Client: The target is a bacterial protein containing a type IV restriction endonuclease Mrr domain. Where does my nanobody sit on it?

Target sequence: MKYGELNLGQIEAIVNRIGGMDGVQRFLSGELILKEIEYEWQVFKTIKLGTGLKTADDFRKSLKDNGFSIGDWANDILGKSQFTVATKETKIDLVVISVAELGFKNGATREQIYTRAKERGLDLCPAEVGPQLRLQYKDQPNGEVLIVAMEPISGSDGVLRLFSVLRRDSDMWLCSYYGGPDDVWYSDDRFVFSRRK

Starting nanobody: QVQLVESGGGLVQPGGSLRLSCAASGFTFSSYAMTWVRQAPGKGPEWIAVILRGGTTYRTDSTKGRFTISRDNAKNTLYLQMTSLKPEDTALYYCAKNEGDGPDIDYRGPGTQVTVSS

Predicted starting complex, target first:
């Protein structure tokens, strides 16, 4: 038998989920179909990438000129070759989701979070989203921290980091969080993903 | 109000060991990365190690693995186990509360003096 590792308990569980033997007959006849769950994500914000800011220094100057602060390690990874910028102006729809909303009530690793988000129709952000979101998100509530779900960038010390966008009182920051593959994120941590078109 | 109080410093001979402690209060200790920093006389601050909320640690290469950071979230306490101490380890050691699980420092304590001398 092609699926010999399937046991009777698993078969019974599947049958029960589709409505018993009546469900099996309807599935085999084509009256029932299996469909992957499609998630409808609310767009948190649409931002522009490829805005004419091309180098790390362009972003540093723009952030400073707009009154935003830059953490030392966010500043470091802005200058790394892994930080890339869109070659033409484009728009990207962003979704904010907590680790708990992805189904991880007791926290998860970055790999688990990224994998689950992709399964649910979300994509990683380009690293440009870090500084661009800081520049374009001026009404951030006091105390909010958003972690950009991006491919991590290795800092000058060899440690992987993700951009974060945060506000403390009147200060709005482009910062970073550690982005090691085994680092555990708490259920209330909030990530920014790109909505899949 | 955030408070960090270091202890366990003192005078120790070269080759000796010390365990520094940092008692934390005024914030949810388990929600933050915590850092040890030292400052030798006449020098700038030097980061030693960080421990993240989930227990992952990063450390400076300059101590050659002689120092181990740890935390006890039930006791709201950060530790630094120092071994094979050398005269160049003489410094004021202070613990720091990071901004979330990021590398940036939010608050630091007054420190505890470690002196390594014959």
């Amino acid at each position: 038998m092609k699926y010999g590792e399937l046991n009777l308990g698993q078969i019974e569980a599947i049958v029960n989920r589709i409505g018993g033997m009546d469900g099996v007959q309807r599935f085999l006849s084509g009256e029932l179909i299996l469909k992957e769950i499609e998630y409808e994500w609310q767009v948190f914000k649409t931002i522009k990438l490829g805005t004419g800011l091309k180098t790390a220094d362009d972003f540093r100057k723009s952030l400073k000129d707009n009154g935003f602060s830059i953490g030392d390690w966010a500043n470091d990874i802005l200058g790394k070759s892994q930080f890339t910028v869109a070659t033409k102006e484009t728009k990207i729809d962003l979704v904010v989701i907590s680790v708990a909303e992805l189904g991880f009530k007791n926290g998860a690793t970055r790999e688990q979070i990224y994998t689950r988000a992709k399964e649910r129709g979300l994509d990683l952000c380009p690293a440009e989203v870090g500084p661009q979101l800081r520049l374009q998100y001026k009404d951030q509530p006091n105390g909010e921290v958003l972690i950009v779900a991006m491919e991590p960038i290795s800092g000058s010390d060899g440690v992987l980091r993700l951009f974060s966008v945060l506000r403390r009182d009147s200060d709005m920051w482009l910062c970073s969080y550690y982005g090691g593959p085994d680092d555990v994120w708490y259920s209330d941590d909030r990530f920014v993903f790109s909505r899949r078109k | 109000q955030v408070q960090l109080v270091e202890s366990g410093g003192g005078l120790v001979q070269p080759g000796g060991s010390l365990r520094l402690s940092c008692a934390a209060s005024g914030f949810t200790f388990s929600s933050y990365a915590m850092t040890w920093v030292r400052q030798a006389p006449g020098k700038g601050p030097e980061w030693i190690a960080v421990i993240l909320r989930g227990g992952t640690t990063y450390r400076t290469d300059s101590t050659k693995g002689r120092f181990t950071i740890s935390r006890d979230n039930a006791k709201n306490t950060l530790y630094l186990q120092m071994t094979s101490l050398k005269p160049e380890d003489t410094a004021l050691y202070y613990c720091a509360k990071n901004e979330g699980d990021g590398p940036d420092i939010d608050y630091r304590g007054p420190g505890t003096q470690v002196t390594v001398s014959s």

Consultant: On strands carrying target Arg168, Tyr177 and Tyr178, a helix bearing Trp73, and a loop including Asp183, Tyr186 and Asp189. All structures and binding effects here are computed predictions, not measurements.

Client: Binder Ser30 hydrogen-bonds through its backbone to target Tyr186, Gly54 grazes that tyrosine, and Pro103 rests against target Trp73 and Tyr178. How would binding shift with Ser30Thr + Gly54Pro + Pro103Ile?

Consultant: It would likely weaken sharply. No reliable pose emerges, so contacts can't explain why. The starting design remains the current lead.

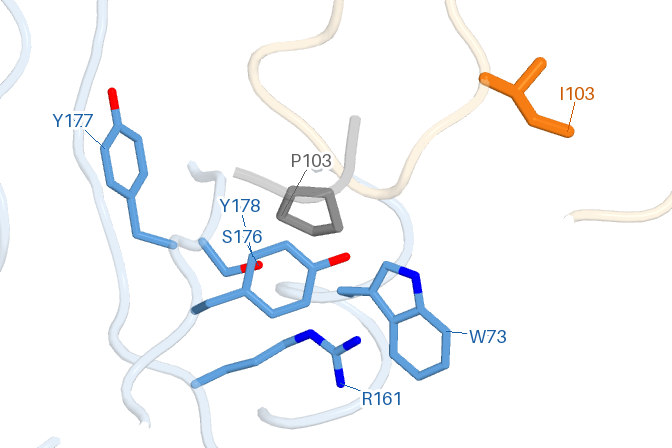
Pro103Ile overlaid on the earlier pose near target Trp73 and Tyr178, with the old side chain gray, the new orange and target residues blue. The close-ups each come from a single predicted structure, whose polar contacts are dashed; the description keeps to bonds found in a majority of the models.

Client: Binder Asp101 lies against target Tyr177, and binder Asp104 skims target Gly71, Asp72 and Cys175. Changing the proline too, does Asp101Phe + Pro103Val + Asp104Thr compromise binding?

Consultant: Yes, severely, the prediction says. This CDR3 variant has no dependable placement, and no single mutation can be blamed.

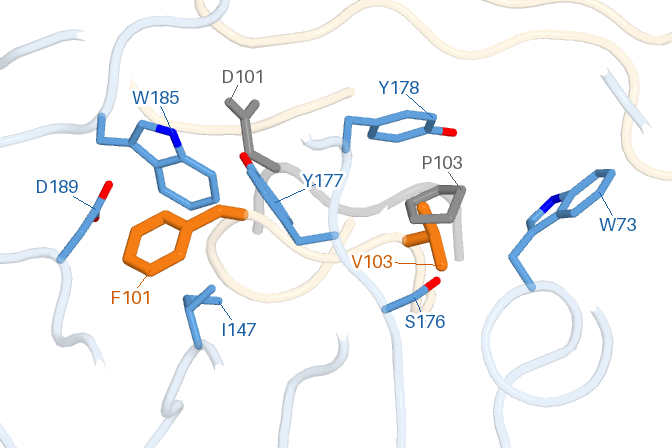
Pro103Val and Asp101Phe with target Trp73, Tyr177, Tyr178 and Trp185.

Client: In CDR2, Leu52 touches target Tyr178 and Asp183, and Thr56 hydrogen-bonds to that aspartate. Say we engineer in Leu52Trp + Thr56Asn + Asp101Arg. Gain, loss or no real change?

Consultant: A large predicted loss. The pose is uncertain, so crowding by the bigger tryptophan and arginine is only a guess.

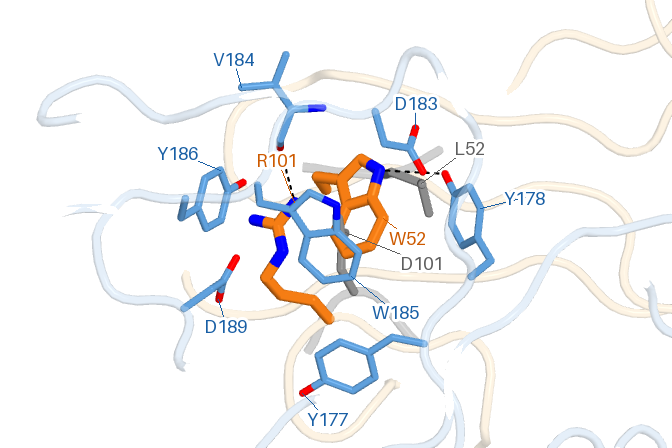
Asp101Arg and Leu52Trp with target Tyr177, Tyr178 and Asp183.

Client: Ser31 in CDR1 only brushes target Tyr186. If I drop Ser31Trp + Thr56Ile + Asp101Asn from the panel, do I miss a better binder?

Consultant: Yes, keep it; it is predicted to bind better and becomes the current lead. Trp31 packs against target Tyr186. Ile56 loses the hydrogen bond but touches target Asp182 and Asp183. Asn101 stays on target Tyr177 and adds a backbone-to-backbone hydrogen bond with target Tyr178. Aromatic packing and backbone pairing plausibly help, though their shares can't be separated.

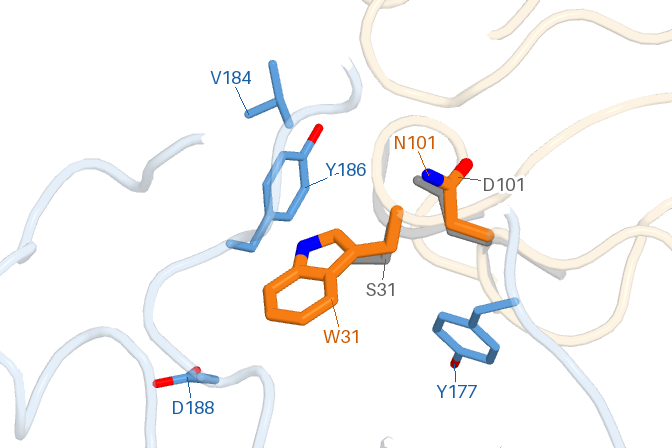
Asp101Asn and Ser31Trp with target Tyr177 and Tyr186.

Client: Binder Tyr58 now contacts target Val159 and Tyr178, and binder Pro103 meets target Trp73, Arg161, Tyr177 and Tyr178. What would Tyr58His + Pro103Phe do to binding?

Consultant: Probably strengthen it, making this the current lead. His58 retains target Val159, Phe103 nestles among target Trp73, Val159, Arg161 and Tyr178, and binder Asn101 gains a hydrogen bond to target Asp183. A ring seems suited to that aromatic-rich patch, though the histidine may contribute.

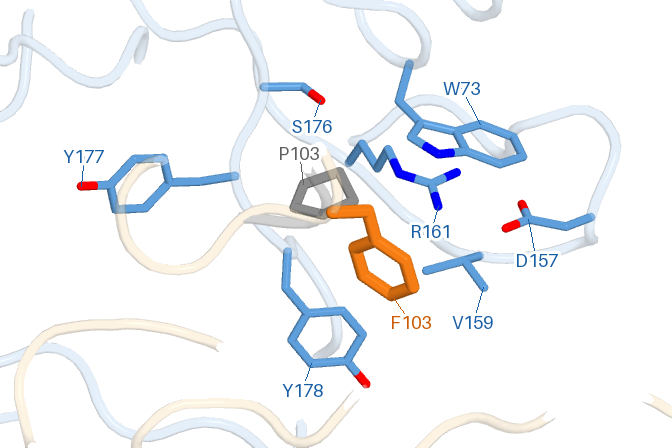
Pro103Phe with target Trp73, Val159, Arg161 and Tyr178.

Client: Binder Ile56 leans on target Asp182 and Asp183, while Asp106 in CDR3 forms a salt bridge with target Arg168. Does Ile56Thr + Asp106Ala compromise binding relative to the current lead?

Consultant: Yes, predicted binding falls steeply. Thr56 hardly reaches target Asp182, and Ala106 hardly reaches the arginine. Lost packing and charge pairing probably outweigh binder Asp104's new contacts with target Cys175 and Ser176.

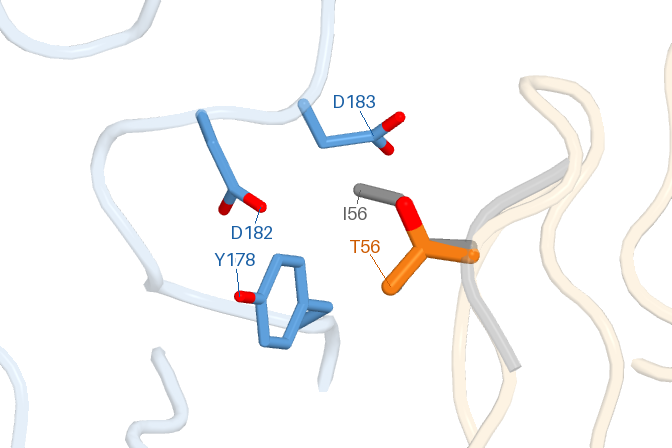
Ile56Thr with target Tyr178, Asp182 and Asp183.

Client: Say those same residues become Ile56Thr + Asp106Leu. Gain, loss or neither?

Consultant: A large computed loss. Leu106 does lie against target Arg168, but forms no salt bridge, suggesting that packing can't replace charge. Both designs share Thr56, however, which may also cost something.

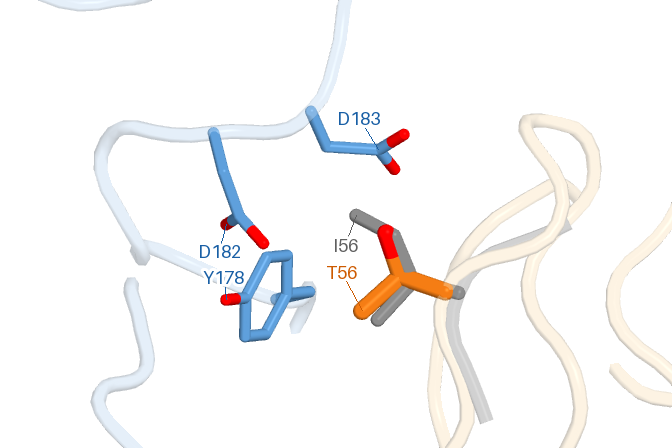
Ile56Thr beside target Tyr178, Asp182 and Asp183.

Client: Binder Arg53 touches target Tyr186 and pairs with target Asp189; binder Glu99 pairs with target Arg168. Would skipping Arg53Leu + Glu99Asp mean missing a better binder?

Consultant: No, drop it; expected binding declines greatly, with no trustworthy pose. Removing one charge and shortening the other's reach could disrupt both salt bridges.

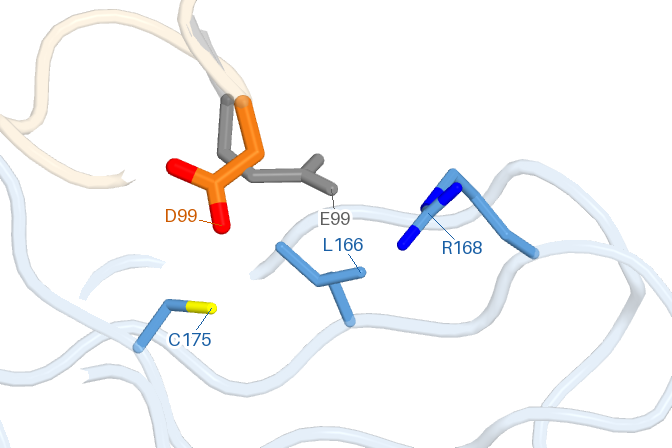
Glu99Asp overlaid on the earlier pose, with target Leu166, Arg168 and Cys175.

Client: Binder His58 sits on target Val159. Changing it along with the same arginine, how would binding shift under Arg53Tyr + His58Ile?

Consultant: It would likely become much weaker. The placement is unresolved, but tyrosine can't supply arginine's positive charge to the target's acidic loop, which may matter.

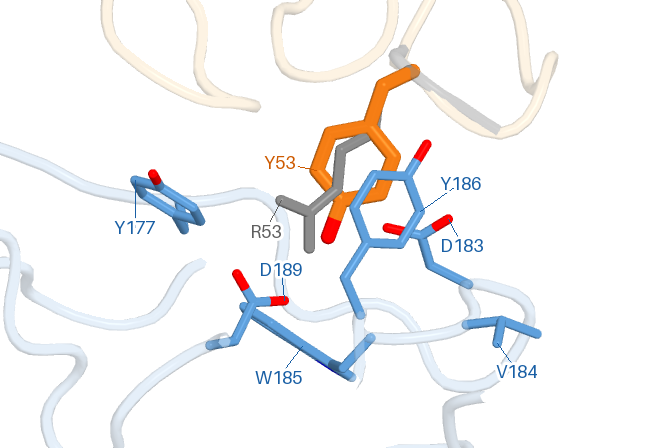
Arg53Tyr overlaid on the earlier pose, with target Asp183, Tyr186 and Asp189.

Client: Binder Leu52 contacts target Tyr178, and binder Asp106 still holds its salt bridge. Does Leu52Tyr + Asp106Leu hurt binding?

Consultant: Yes, heavily, as modelled. Tyr52 stays against target Tyr178, but Leu106 finds no stable partner. New contacts elsewhere, including hydrogen bonds to target Asp183 and Tyr177, don't compensate. With Ile56 intact here, suspicion of the missing salt bridge grows, although Tyr52 isn't cleared.

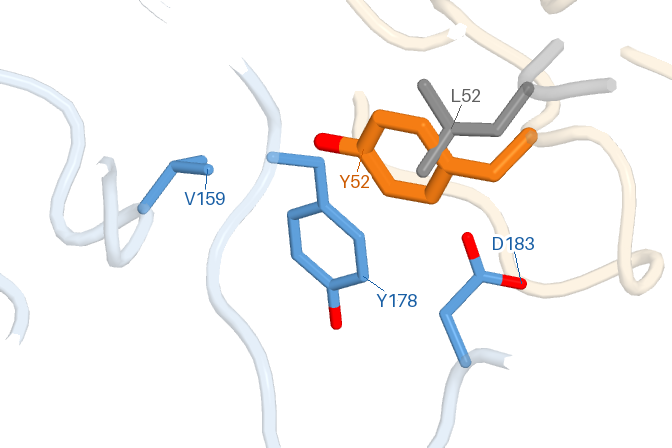
Leu52Tyr with target Val159, Tyr178 and Asp183.

Client: Gly102 in CDR3 lightly touches target Ser176, Tyr177 and Tyr178. Suppose we build Gly102Glu + Asp106Met. Gain, loss or no change?

Consultant: A large predicted loss, without a convincing pose. Glutamate may not fit so close to the strand, and methionine gives up the charge facing target Arg168.

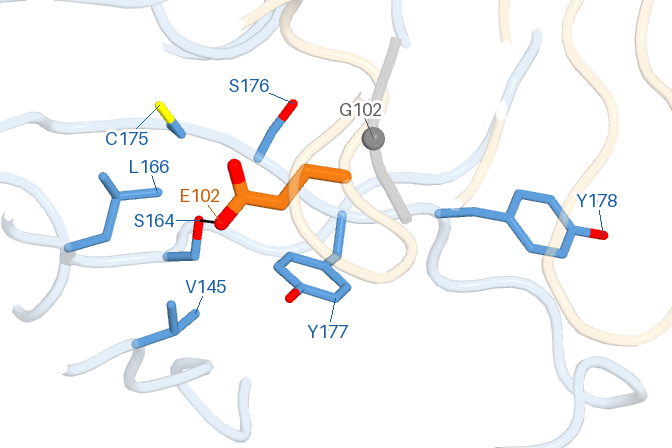
Gly102Glu with target Leu166, Ser176, Tyr177 and Tyr178.

Client: Leu52Tyr + Arg53Asp + Ile56Leu changes CDR2 residues facing target Tyr178 and the acidic loop. Would leaving it out cost me a better binder?

Consultant: No, modelled binding is far poorer, and no pose is clear. Aspartate near target Asp189 could turn attraction into repulsion, but that mutation isn't isolated.

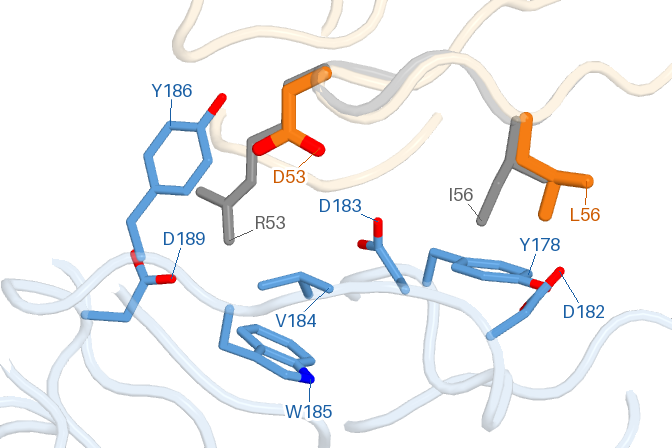
Ile56Leu and Arg53Asp overlaid on the earlier pose, with target Tyr178, Asp183, Tyr186 and Asp189.

Client: Binder Trp31 rests on target Tyr186, and binder Asn101 hydrogen-bonds with target Tyr178 and Asp183. How would binding respond to Trp31Tyr + Leu52Met + Asn101Phe?

Consultant: It would probably weaken a great deal. Tyr31 keeps target Tyr186, and Met52 touches target Tyr178 and Asp183. Phe101 meets target Tyr177 and Trp185 but makes neither hydrogen bond, a plausible cost that the extra hydrophobic surface doesn't repay.

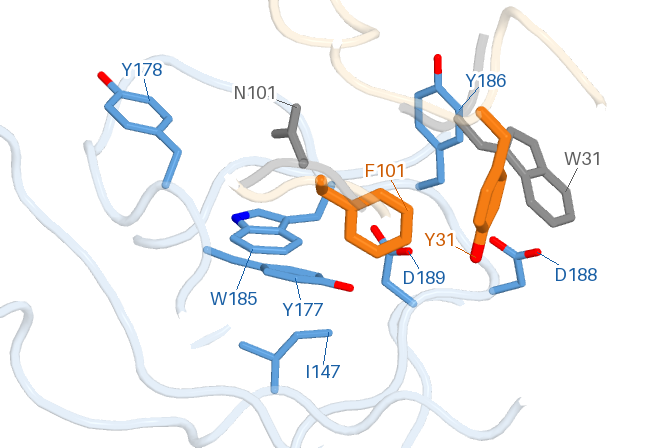
Asn101Phe and Trp31Tyr with target Tyr177, Trp185 and Tyr186.

Client: Binder Phe103 occupies the patch around target Trp73 and Tyr178. With Arg53 and His58 also changed, does Arg53Gly + His58Tyr + Phe103Gly compromise binding?

Consultant: Yes, the predicted drop is large, and the binder can't be placed reliably. The glycines remove a charge and a ring, and may loosen both loops.

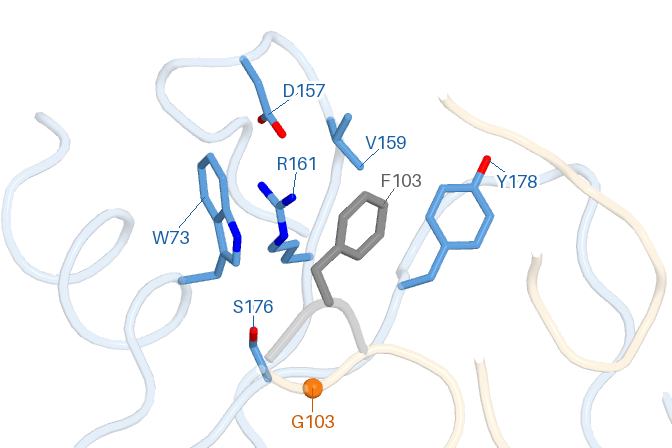
Phe103Gly overlaid on the earlier pose, with target Trp73, Val159, Arg161 and Tyr178.

Client: Binder Asp104 touches target Gly71 and hydrogen-bonds to the backbone of target Asp72 and Trp73, close to Asp72's negative charge. Say we change it alongside Ile56 and Phe103, as Ile56Leu + Phe103Tyr + Asp104Tyr. Gain, loss or no real change?

Consultant: A predicted gain, so this becomes the current lead. Leu56 moves onto target Tyr178. Tyr103 keeps the aromatic patch and pairs its backbone with target Ser176. Tyr104 lies against target Leu166, Arg168, Trp173 and Cys175.

Elsewhere, binder framework Trp47 meets target Trp73, and binder Arg53 gains a salt bridge to target Asp183 and a hydrogen bond to target Val184's backbone. Binder Ser30's hydrogen bond and Glu99's salt bridge disappear. Broader packing and relief of charge repulsion may explain the gain, but the mutations share the credit.

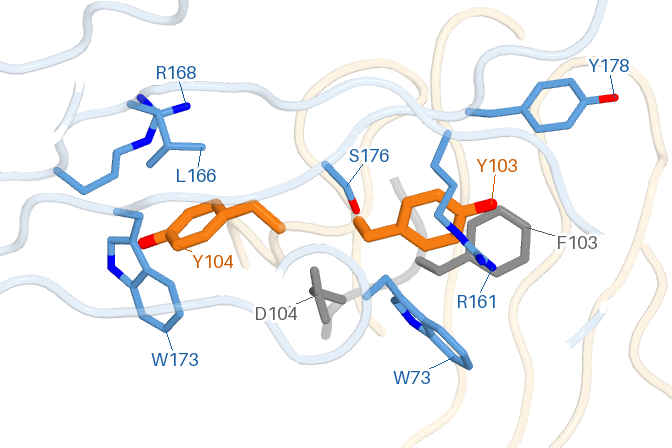
Phe103Tyr and Asp104Tyr with target Trp73, Leu166, Arg168, Trp173 and Tyr178.

Client: Which design is best overall?

Consultant: That one, with a confidently modelled interface and predicted binding far better than the start. It carries Ser31Trp + Thr56Leu + Tyr58His + Asp101Asn + Pro103Tyr + Asp104Tyr.

Final sequence: QVQLVESGGGLVQPGGSLRLSCAASGFTFSWYAMTWVRQAPGKGPEWIAVILRGGLTHRTDSTKGRFTISRDNAKNTLYLQMTSLKPEDTALYYCAKNEGNGYYIDYRGPGTQVTVSS

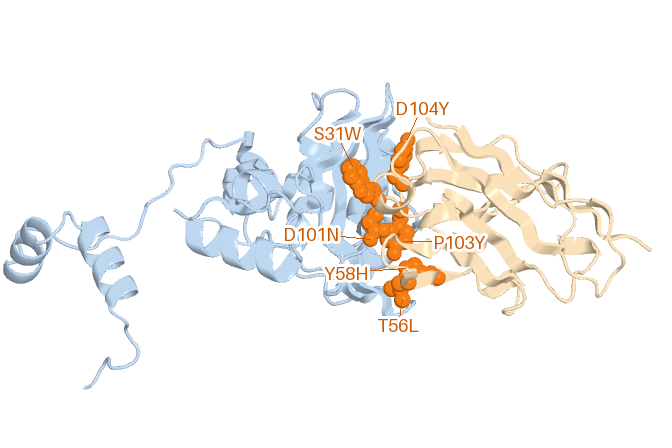
The final complex, with the target pale blue, the binder pale orange and side chains that differ from the start as orange spheres.

Client: So what does this target want from a binder?

Consultant: The predictions favor aromatic packing flanked by complementary charges. On the binder, that means tryptophan at 31 against target Tyr186, phenylalanine or tyrosine at 103 by target Trp73 and Tyr178, and tyrosine at 104 toward target Leu166 and Trp173. Binder leucines at 52 and 56 cover target Tyr178, and histidine at 58 meets target Val159.

For polar contacts, they favor binder Asn101 bonding to the strand and loop, Glu99 hydrogen-bonding to target Tyr177, a positive Arg53 facing the acidic loop, and a negative Asp106 facing target Arg168.

They argue against removing either of those last two charges, since every design that does so fares much worse, and against bulky residues at binder 101 or glutamate at 102. Because the mutations always come in groups, each single-position preference remains an inference.